An arginine on one of the target's helices lay at the heart of this site, with a second arginine one turn away and hydrophobic side chains alongside. The target was an EAL domain-containing protein from Clostridia, possibly just one domain of it, and the binder was a nanobody. All structures and binding effects described here were computed, not measured.

Target sequence: MPFNLKVGIYNKEGKFYLQYQPILDLESEEVIGAESLLEWKCLSLGEVSSSEFIPVVEEENYIGDLGFFVFEQSCRFLKRVKKLVPSFKININISPIQLLKI

Starting nanobody, numbered sequentially along the chain: QVKLQQSGGGLVQPGGSLRLSCAASESISDIFAMGWYRQAPGNQRELVATIFSRGLALYADSVKGRFTISRDNAKNTVYLQMNNLEPGDTAVYYCNLLAQRGGYTFRDYWGQGTQVTVSS

Folding the sequences together gives this model.
């Protein structure tokens, strides 16, 4: 493999970021919440889906540090959106394996 | 140093429309969110619309369906299209840019404010 995804993530050769996918209420069709989706982007690969990098992060036991990143980003997002939608809920998409092992 | 320059306010009759613009003086690579606040005399500044870097937009109930926030990434500009304006929309409108600066640090930038007056 000319680019080692494990090494790239460990050495911070890319950038993690969150994408927020809206959750709509079926009756009102209004946005009532969001699911946070973690993505990773690097120069050599472009955007790498969570299906590709999560197994690597879990295998190398880096999910804890990534969990703090997701939590802080989601809290800042929620702080802003609750000014408009006080009942707004966020689903944080963290690996079930991390929850069982921690 | 990032500066936010606003334009597009003014006096309009009820039912009328205005478009507010807010341009950043330089490219900002780590924009977390942009938004529009308003402040009427005697009131606290309130958020009325926000848009996140990946395009999700949210609105206060009082403006939903009448206001639309949008952004033009090439111009580093955020817009507020305000339709069917009502006297209750009278306020000073401020654009806001929430930037992420390295790690977990966030910084708010504010425009100078523009007056919107809706009167018959």
């Amino acid at each position: 493999m000319p680019f080692n995804l494990k090494v790239g993530i460990y050495n911070k050769e890319g950038k993690f970021y969150l994408q927020y996918q809206p959750i709509l209420d079926l009756e009102s069709e209004e946005v009532i919440g969001a699911e946070s989706l973690l993505e990773w982007k690097c120069l050599s690969l472009g955007e790498v889906s969570s299906s590709e990098f999560i197994p690597v992060v879990e295998e190398e036991n880096y999910i804890g540090d990534l969990g703090f990143f997701v939590f802080e980003q989601s809290c800042r997002f929620l702080k802003r959106v609750k000014k408009l939608v006080p009942s707004f809920k966020i689903n944080i998409n963290i690996s079930p394996i991390q929850l069982l092992k921690i | 140093q990032v500066k936010l320059q606003q334009s597009g306010g003014g006096l309009v009759q009820p039912g009328g429309s205005l478009r507010l613009s807010c341009a950043a003086s330089e490219s900002i690579s780590d924009i977390f969110a942009m938004g529009w606040y308003r402040q009427a005399p005697g009131n606290q500044r309130e958020l009325v619309a926000t848009i996140f870097s990946r395009g999700l937009a949210l609105y206060a109930d009082s403006v939903k369906g009448r206001f639309t926030i949008s952004r033009d990434n090439a111009k580093n500009t955020v817009y507020l299209q305000m339709n069917n304006l009502e006297p209750g929309d009278t306020a000073v409108y401020y654009c806001n840019l929430l930037a992420q600066r390295g790690g977990y640090t966030f910084r708010d930038y504010w425009g100078q404010g523009t007056q919107v007056t809706v009167s018959s």

Every edit was made to the nanobody, and each variant was built on the running best and compared with it.

## Variant 1

Tyrosine in place of Phe32, histidine in place of Gly35 and tyrosine in place of Phe106 sharply reduced predicted binding. Both phenylalanines had rested on the target's Arg76, and Phe32 also on its Phe77. No reliable pose emerged, so crowding from the enlarged side chains was only a possible cause.

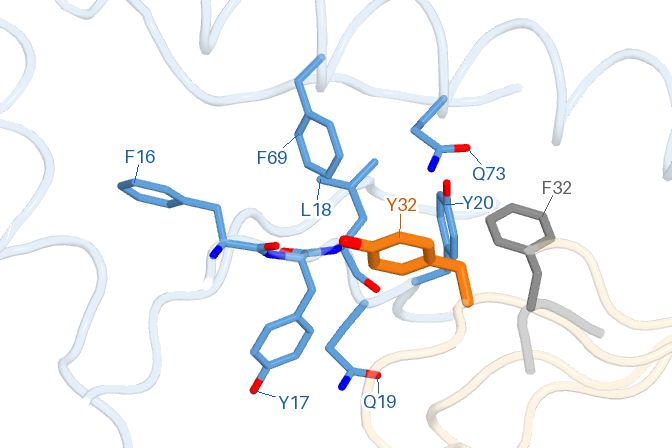
Tyrosine (orange) in place of Phe32 (gray), with target residues in blue, including Tyr20, Phe69 and Gln73. Each close-up shows one of several predicted models, with close polar atoms joined by dashes; the text goes by what most predictions agree on, which may be fewer bonds.

## Variant 2

With histidine in place of Phe32, tryptophan in place of Leu98 and threonine in place of Asp108, affinity declined steeply in silico. All three original residues had met the target's Arg76, Asp108 through a salt bridge that threonine cannot form. The variant could not be placed with confidence.

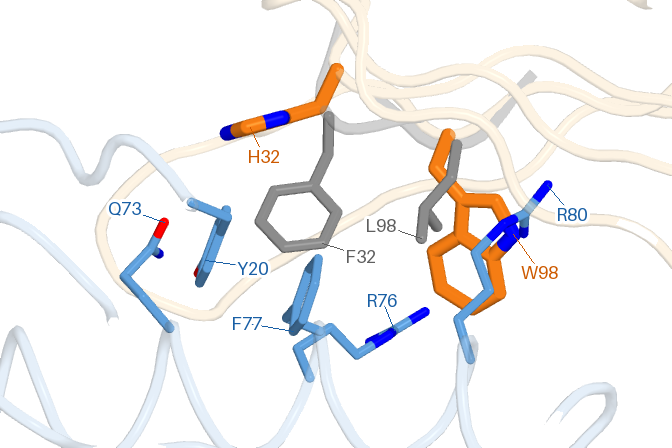
Tryptophan in place of Leu98 and histidine in place of Phe32, overlaid on the earlier pose near the target's Arg76, Phe77 and Arg80.

## Variant 3

Histidine in place of Phe32, histidine in place of Arg54 and serine in place of Leu58 made for a much worse predicted binder, with no dependable pose. Arg54 had formed salt bridges with the target's Glu39 and Glu47. Leu58 had covered its Val31, Val81 and Phe88, a greasy patch that small, polar serine probably suited poorly.

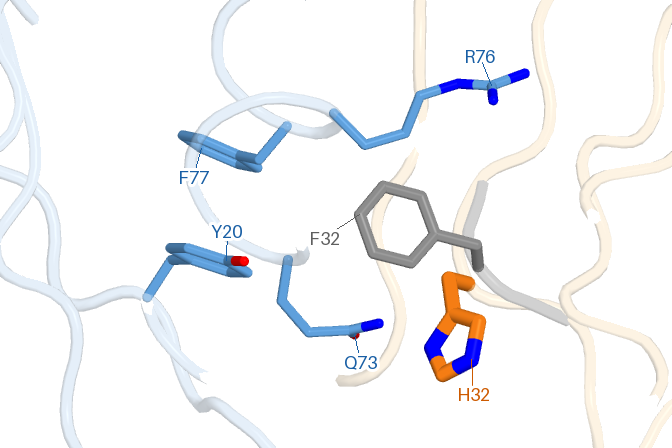
Histidine in place of Phe32, overlaid on the earlier pose near the target's Arg76 and Phe77.

## Variant 4

Given tyrosine in place of Ile31, tyrosine in place of Arg54 and tryptophan in place of Phe106, predicted binding rose. Tyr54 gave up the arginine's salt bridges and hydrogen bond but lay against the target's Tyr17 and Gln19. Trp106 kept the contact with the target's Arg76, spread onto its Glu72 and Gln73, and hydrogen-bonded to Glu72. Tyr31, like the isoleucine, made no lasting contact.

Broader aromatic packing may have outweighed the lost salt bridges, which included the one from the binder's Asp108, though no edit was tested alone. All three were carried forward in the new running best.

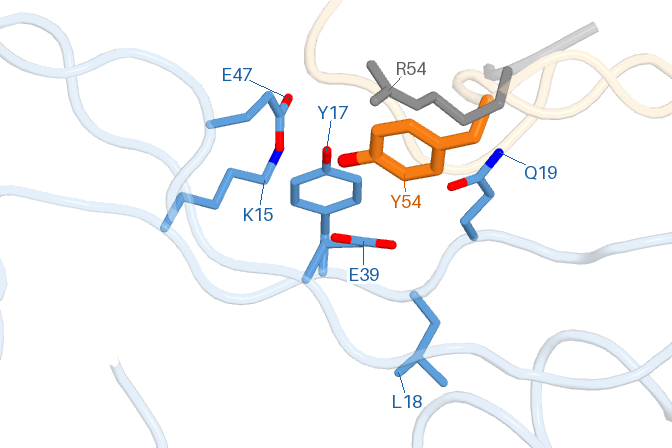
Tyrosine in place of Arg54, with the target's Tyr17, Gln19, Glu39 and Glu47.

## Variant 5

With alanine in place of Thr50, phenylalanine in place of Tyr59 and isoleucine in place of Leu98, binding was likely to be far poorer. Alanine lacked the hydroxyl that Thr50 had offered the target's Arg80, and isoleucine changed the shape of a side chain lying against both Arg76 and Arg80. Tyr59 had only grazed the target. The pose was too uncertain to reveal new contacts.

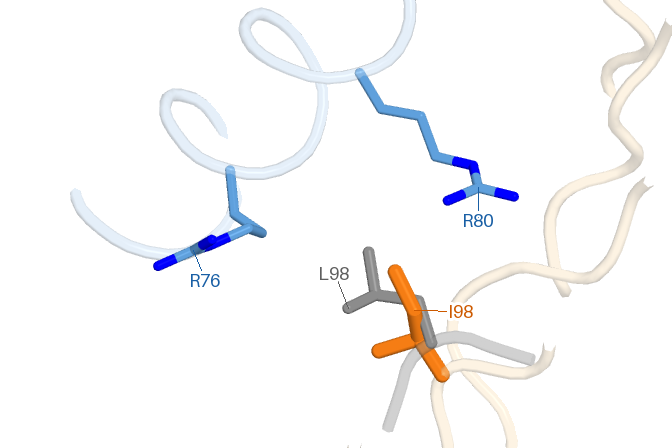
Isoleucine in place of Leu98, overlaid on the earlier pose beside the target's Arg76 and Arg80.

## Variant 6

With phenylalanine in place of Tyr54, threonine in place of Leu98 and leucine in place of Tyr104, modelled binding was much weaker than for the running best. The nanobody shifted: Phe54 met the target's Tyr20, and Thr98 hydrogen-bonded to its Arg80. Leu104 merely brushed the target's Phe69, whereas tyrosine had covered Phe68 and Glu72. That reduced coverage, and lost bonds to the target's Lys15 and Lys83, may have contributed.

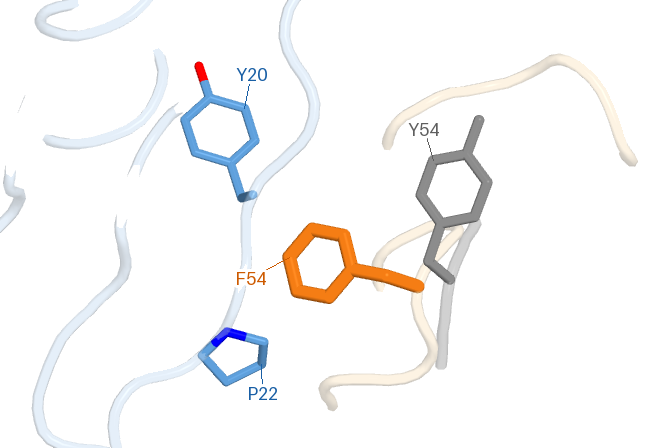
Phenylalanine in place of Tyr54, with the old binder overlaid on the new pose near the target's Tyr20 and Pro22.

## Variant 7

What glutamate in place of Met34, methionine in place of Tyr54 and tyrosine in place of Trp106 did, basically, was reduce predicted binding. Position 34 stayed marginal, and Met54 left the target's Tyr17 and Gln19 for Tyr20. Tyr106 hydrogen-bonded to the target's Gln73 but no longer reached Glu72, which the binder's Tyr104 also lost. Thinner packing on this helix was a plausible cost.

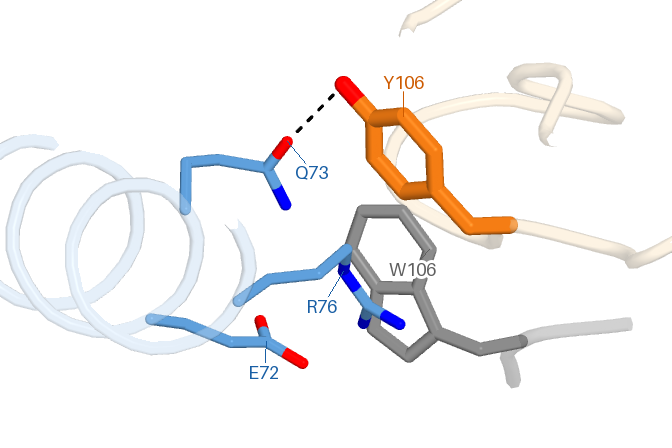
Tyrosine in place of Trp106, with the target's Glu72, Gln73 and Arg76.

## Variant 8

After asparagine in place of Asp30, arginine in place of Tyr54 and phenylalanine in place of Leu98, computed affinity fell far below the running best. Asparagine removed the charge that had paired with the target's Lys15, and phenylalanine added bulk beside its Arg76 and Arg80. Without a trustworthy pose, it was unclear whether Arg54 regained its original salt bridges.

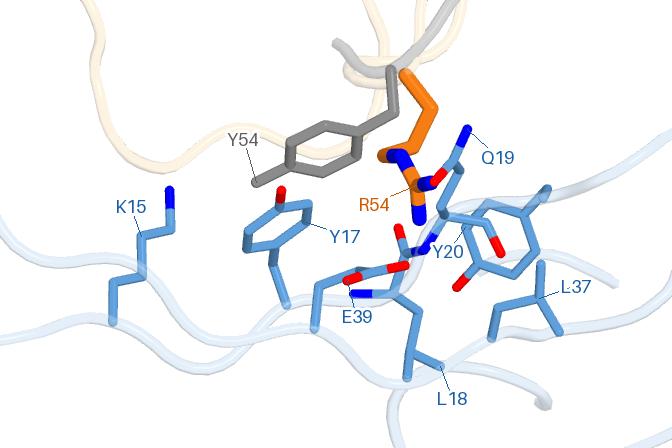
Arginine in place of Tyr54, overlaid on the earlier pose near the target's Tyr17, Gln19 and Glu39.

## Variant 9

Valine in place of Leu56, tyrosine in place of Leu58 and leucine in place of Tyr59 made for a far poorer binder in the model, and the pose was unresolved. Valine shortened a side chain that had reached the target's Pro22 and Phe77, while tyrosine may have been too large for its Val31, Val81 and Phe88 patch.

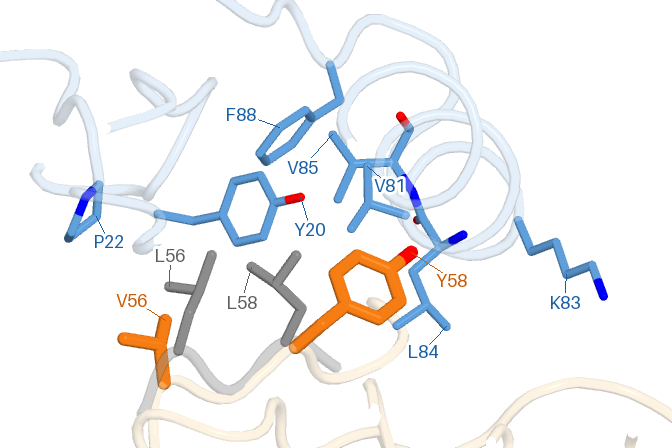
Valine in place of Leu56 and tyrosine in place of Leu58, overlaid on the earlier pose near the target's Pro22, Val81 and Phe88.

## Variant 10

Given isoleucine in place of Tyr54, phenylalanine in place of Leu58 and histidine in place of Tyr104, predicted binding dropped heavily. Isoleucine removed the ring lying on the target's Tyr17 and Gln19, and histidine offered a smaller face to its Phe68 and Glu72. Phe58 was still hydrophobic, hinting that shape mattered there too, but no reliable pose was available to check this.

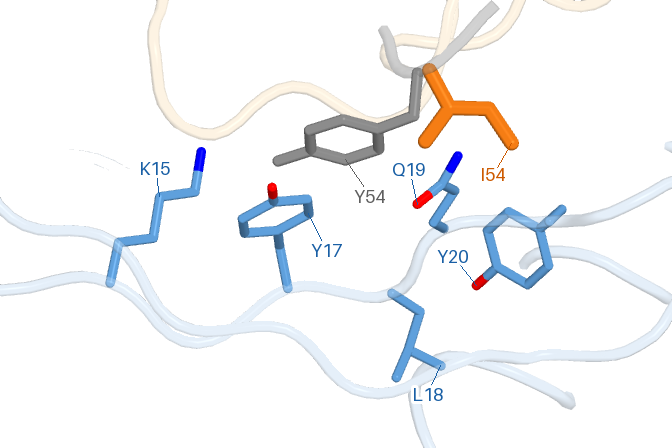
Isoleucine in place of Tyr54, overlaid on the earlier pose near the target's Tyr17 and Gln19.

## Variant 11

With asparagine in place of Phe52, tyrosine in place of Leu98 and tyrosine in place of Asp108, binding was expected to be much poorer. Phe52 had nestled against the target's Phe77, Arg80 and Val81, a surface asparagine could hardly cover. The two tyrosines may also have crowded that arginine, although the placement remained uncertain.

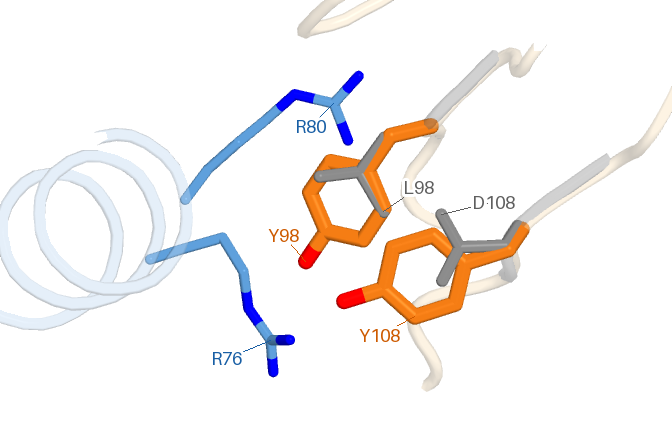
Tyrosines in place of Leu98 and Asp108, overlaid on the earlier pose beside the target's Arg76 and Arg80.

## Variant 12

With phenylalanine in place of Ala33, leucine in place of Met34 and lysine in place of Tyr54, predicted binding was far weaker. Phe33 lay against the target's Phe77 and Arg80, but neither Leu34 nor Lys54 held a contact. The nanobody moved and lost its hold on the target's Lys83, perhaps to accommodate the new ring.

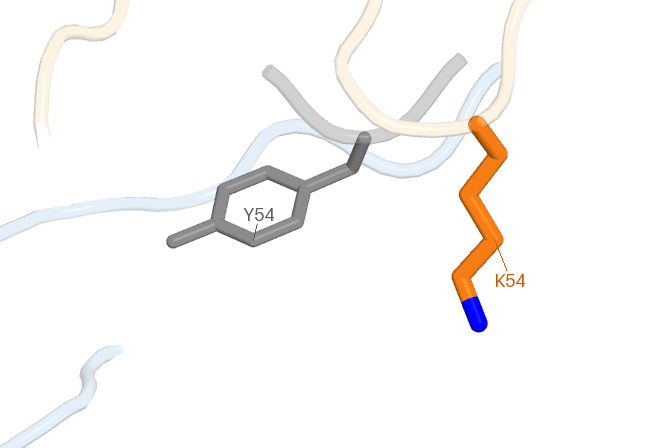
Lysine in place of Tyr54, with the old binder overlaid on the new pose and no target residue near enough to draw.

## Variant 13

Histidine in place of Tyr54, phenylalanine in place of Tyr104 and phenylalanine in place of Trp106 lowered predicted binding. His54 traded the target's Tyr17 for Tyr20, and Phe104 kept the tyrosine's contacts while adding the target's Phe69. Phe106 lost both packing and a hydrogen bond with the target's Glu72, a possible cost of giving up the larger ring and its NH.

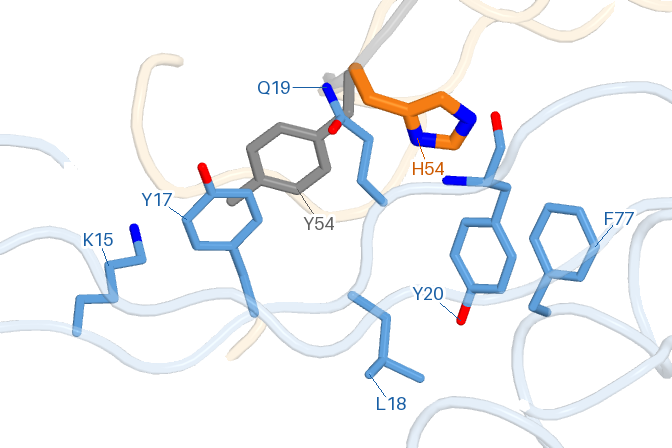
Histidine in place of Tyr54, with the target's Tyr17, Gln19 and Tyr20.

## Variant 14

With glutamate in place of Ala33, isoleucine in place of Leu56 and glutamate in place of Gly103, affinity improved over the running best in silico. Alanine had simply rested on the target's Arg80, whereas Glu33 formed salt bridges with both Arg76 and Arg80 and lay against Phe77. Ile56 kept the target's Pro22 and exchanged Phe77 for Val31. Glu103 reached the target's Phe69, where glycine had made no stable contact.

The pose shifted, bringing the binder's Tyr31 onto the target's Lys15 and Tyr17. The binder's Asp30 lost its salt bridge, and its Phe32 left Arg76 and Phe77. Pairing an acid with both arginines was an appealing explanation, but its share was not isolated. All three edits were carried forward in the new running best.

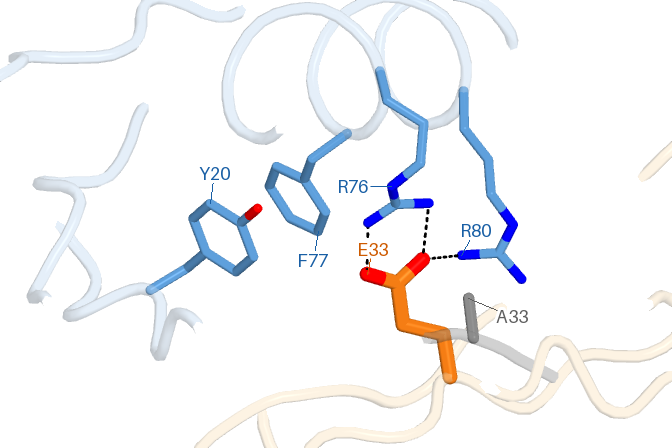
Glutamate in place of Ala33, with the target's Arg76, Phe77 and Arg80.

## Variant 15

Arginine in place of Tyr54, methionine in place of Tyr59 and glutamate in place of Gln100 made for a much worse predicted binder. Arg54 replaced packing along the target's Gln19, Tyr20 and Gln21 with a hydrogen bond to Gln19, and position 59 remained peripheral. Glu100 gained a salt bridge with the target's Lys15, but Tyr31 lost its hydrogen bond there and Glu33 lost both salt bridges. The binder's Asp30 also approached the target's like-charged Glu47. The new ion pair apparently could not compensate.

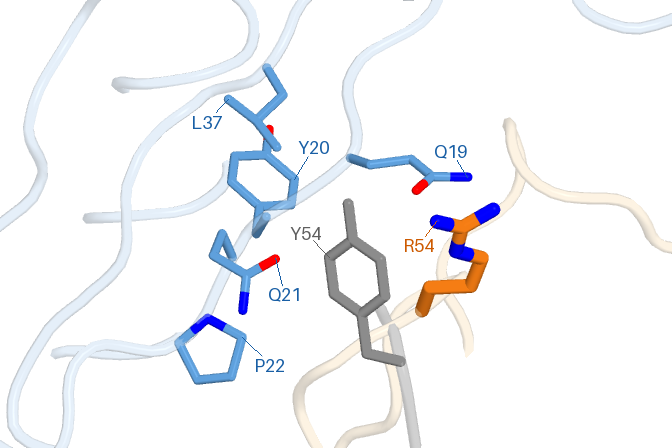
Arginine in place of Tyr54, with the target's Gln19, Tyr20 and Gln21.

## Variant 16

Given alanine in place of Glu33, arginine in place of Tyr54 and phenylalanine in place of Trp106, modelled binding dropped sharply, leaving no credible pose. These returns to the starting residues removed the acid facing the target's arginines, the ring along its Gln19 to Gln21 strand and the hydrogen-bond donor to its Gln73. The remaining edits seemed unable to hold the interface without them.

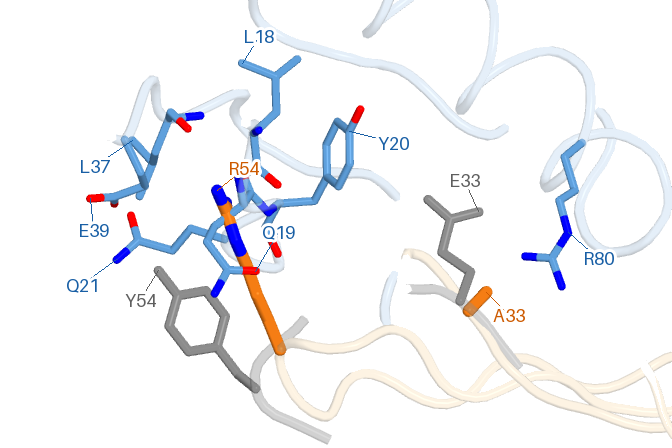
Arginine in place of Tyr54 and alanine in place of Glu33, overlaid on the earlier pose near the target's Gln19, Tyr20 and Arg80.

## Variant 17

With histidine in place of Asp30, tryptophan in place of Leu58 and methionine in place of Tyr104, binding was likely to be far poorer. Asp30 had been making little contact. Tryptophan may have overfilled the target's Val31, Val81 and Phe88 patch, and methionine removed a flat face from its Phe69 and Glu72. The pose was too doubtful to confirm either idea.

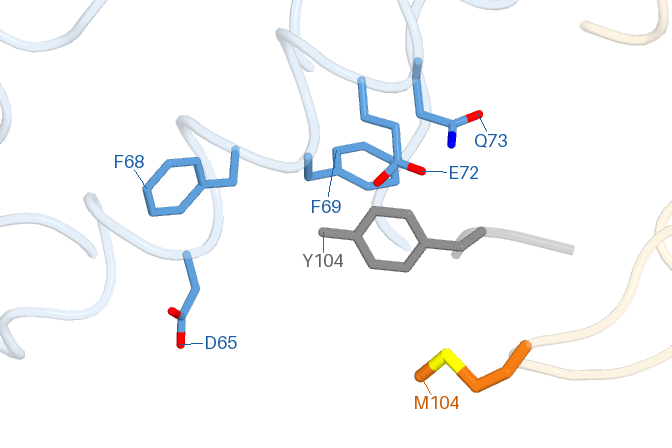
Methionine in place of Tyr104, overlaid on the earlier pose near the target's Phe68, Phe69 and Glu72.

## Variant 18

With asparagine in place of Asp30, phenylalanine in place of Ser53 and histidine in place of Glu103, predicted binding was much weaker than for the running best. Asn30's backbone hydrogen-bonded to the target's Gln19, and His103 added contacts with its Lys15 and Phe16. Phe53, however, lost serine's hydrogen bonds to the target's Gln19 and Tyr20 backbone. The binder's Phe52 also left Tyr20, and Tyr31 lost its bond to Lys15. Loosening along this strand may have outweighed the gains.

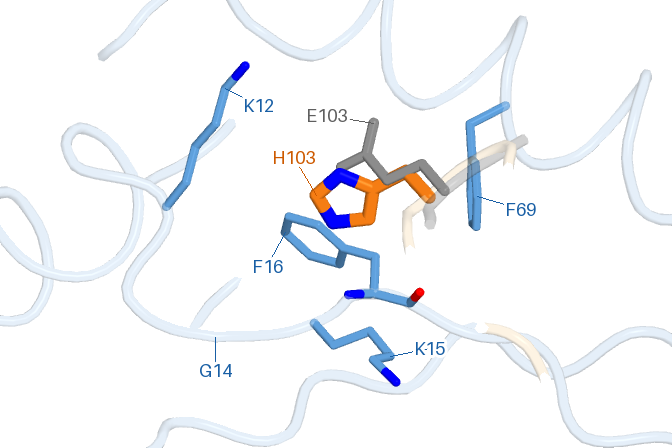
Histidine in place of Glu103, with the target's Lys15, Phe16 and Phe69.

## The design and the site

Variant 14 was the best overall, with a confidently modelled interface and far better predicted binding than the start. It carried Tyr31, Glu33, Tyr54, Ile56, Glu103 and Trp106.

Final sequence: QVKLQQSGGGLVQPGGSLRLSCAASESISDYFEMGWYRQAPGNQRELVATIFSYGIALYADSVKGRFTISRDNAKNTVYLQMNNLEPGDTAVYYCNLLAQRGEYTWRDYWGQGTQVTVSS

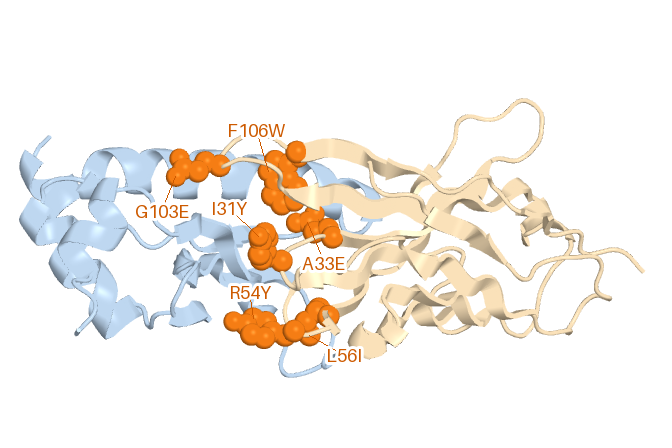
The final complex, with the target pale blue, the binder pale orange and side chains that differ from the start as orange spheres.

The predictions favored an acid at binder position 33 facing the target's Arg76 and Arg80, with Thr50 also hydrogen-bonding to Arg80. Along the target's strand from Lys15 to Gln21, they favored tyrosines at binder positions 31 and 54, a small hydrogen-bonding serine at 53, and Phe52 spanning to the target's Phe77. The target's Pro22, Val31, Val81 and Phe88 suited the branched aliphatic Ile56 and Leu58. Its helix from Phe69 to Arg76 suited the broad rings of Tyr104 and Trp106, and at the edge the binder's Lys64 paired with the target's Glu30.

The predictions argued against aromatic or small polar residues at binder position 58, smaller side chains at 104 and 106, and replacing Leu98 or Tyr54. Because edits always came in groups, these preferences were inferences from combinations. New contacts were no guarantee of better predicted binding when established ones were lost along the way.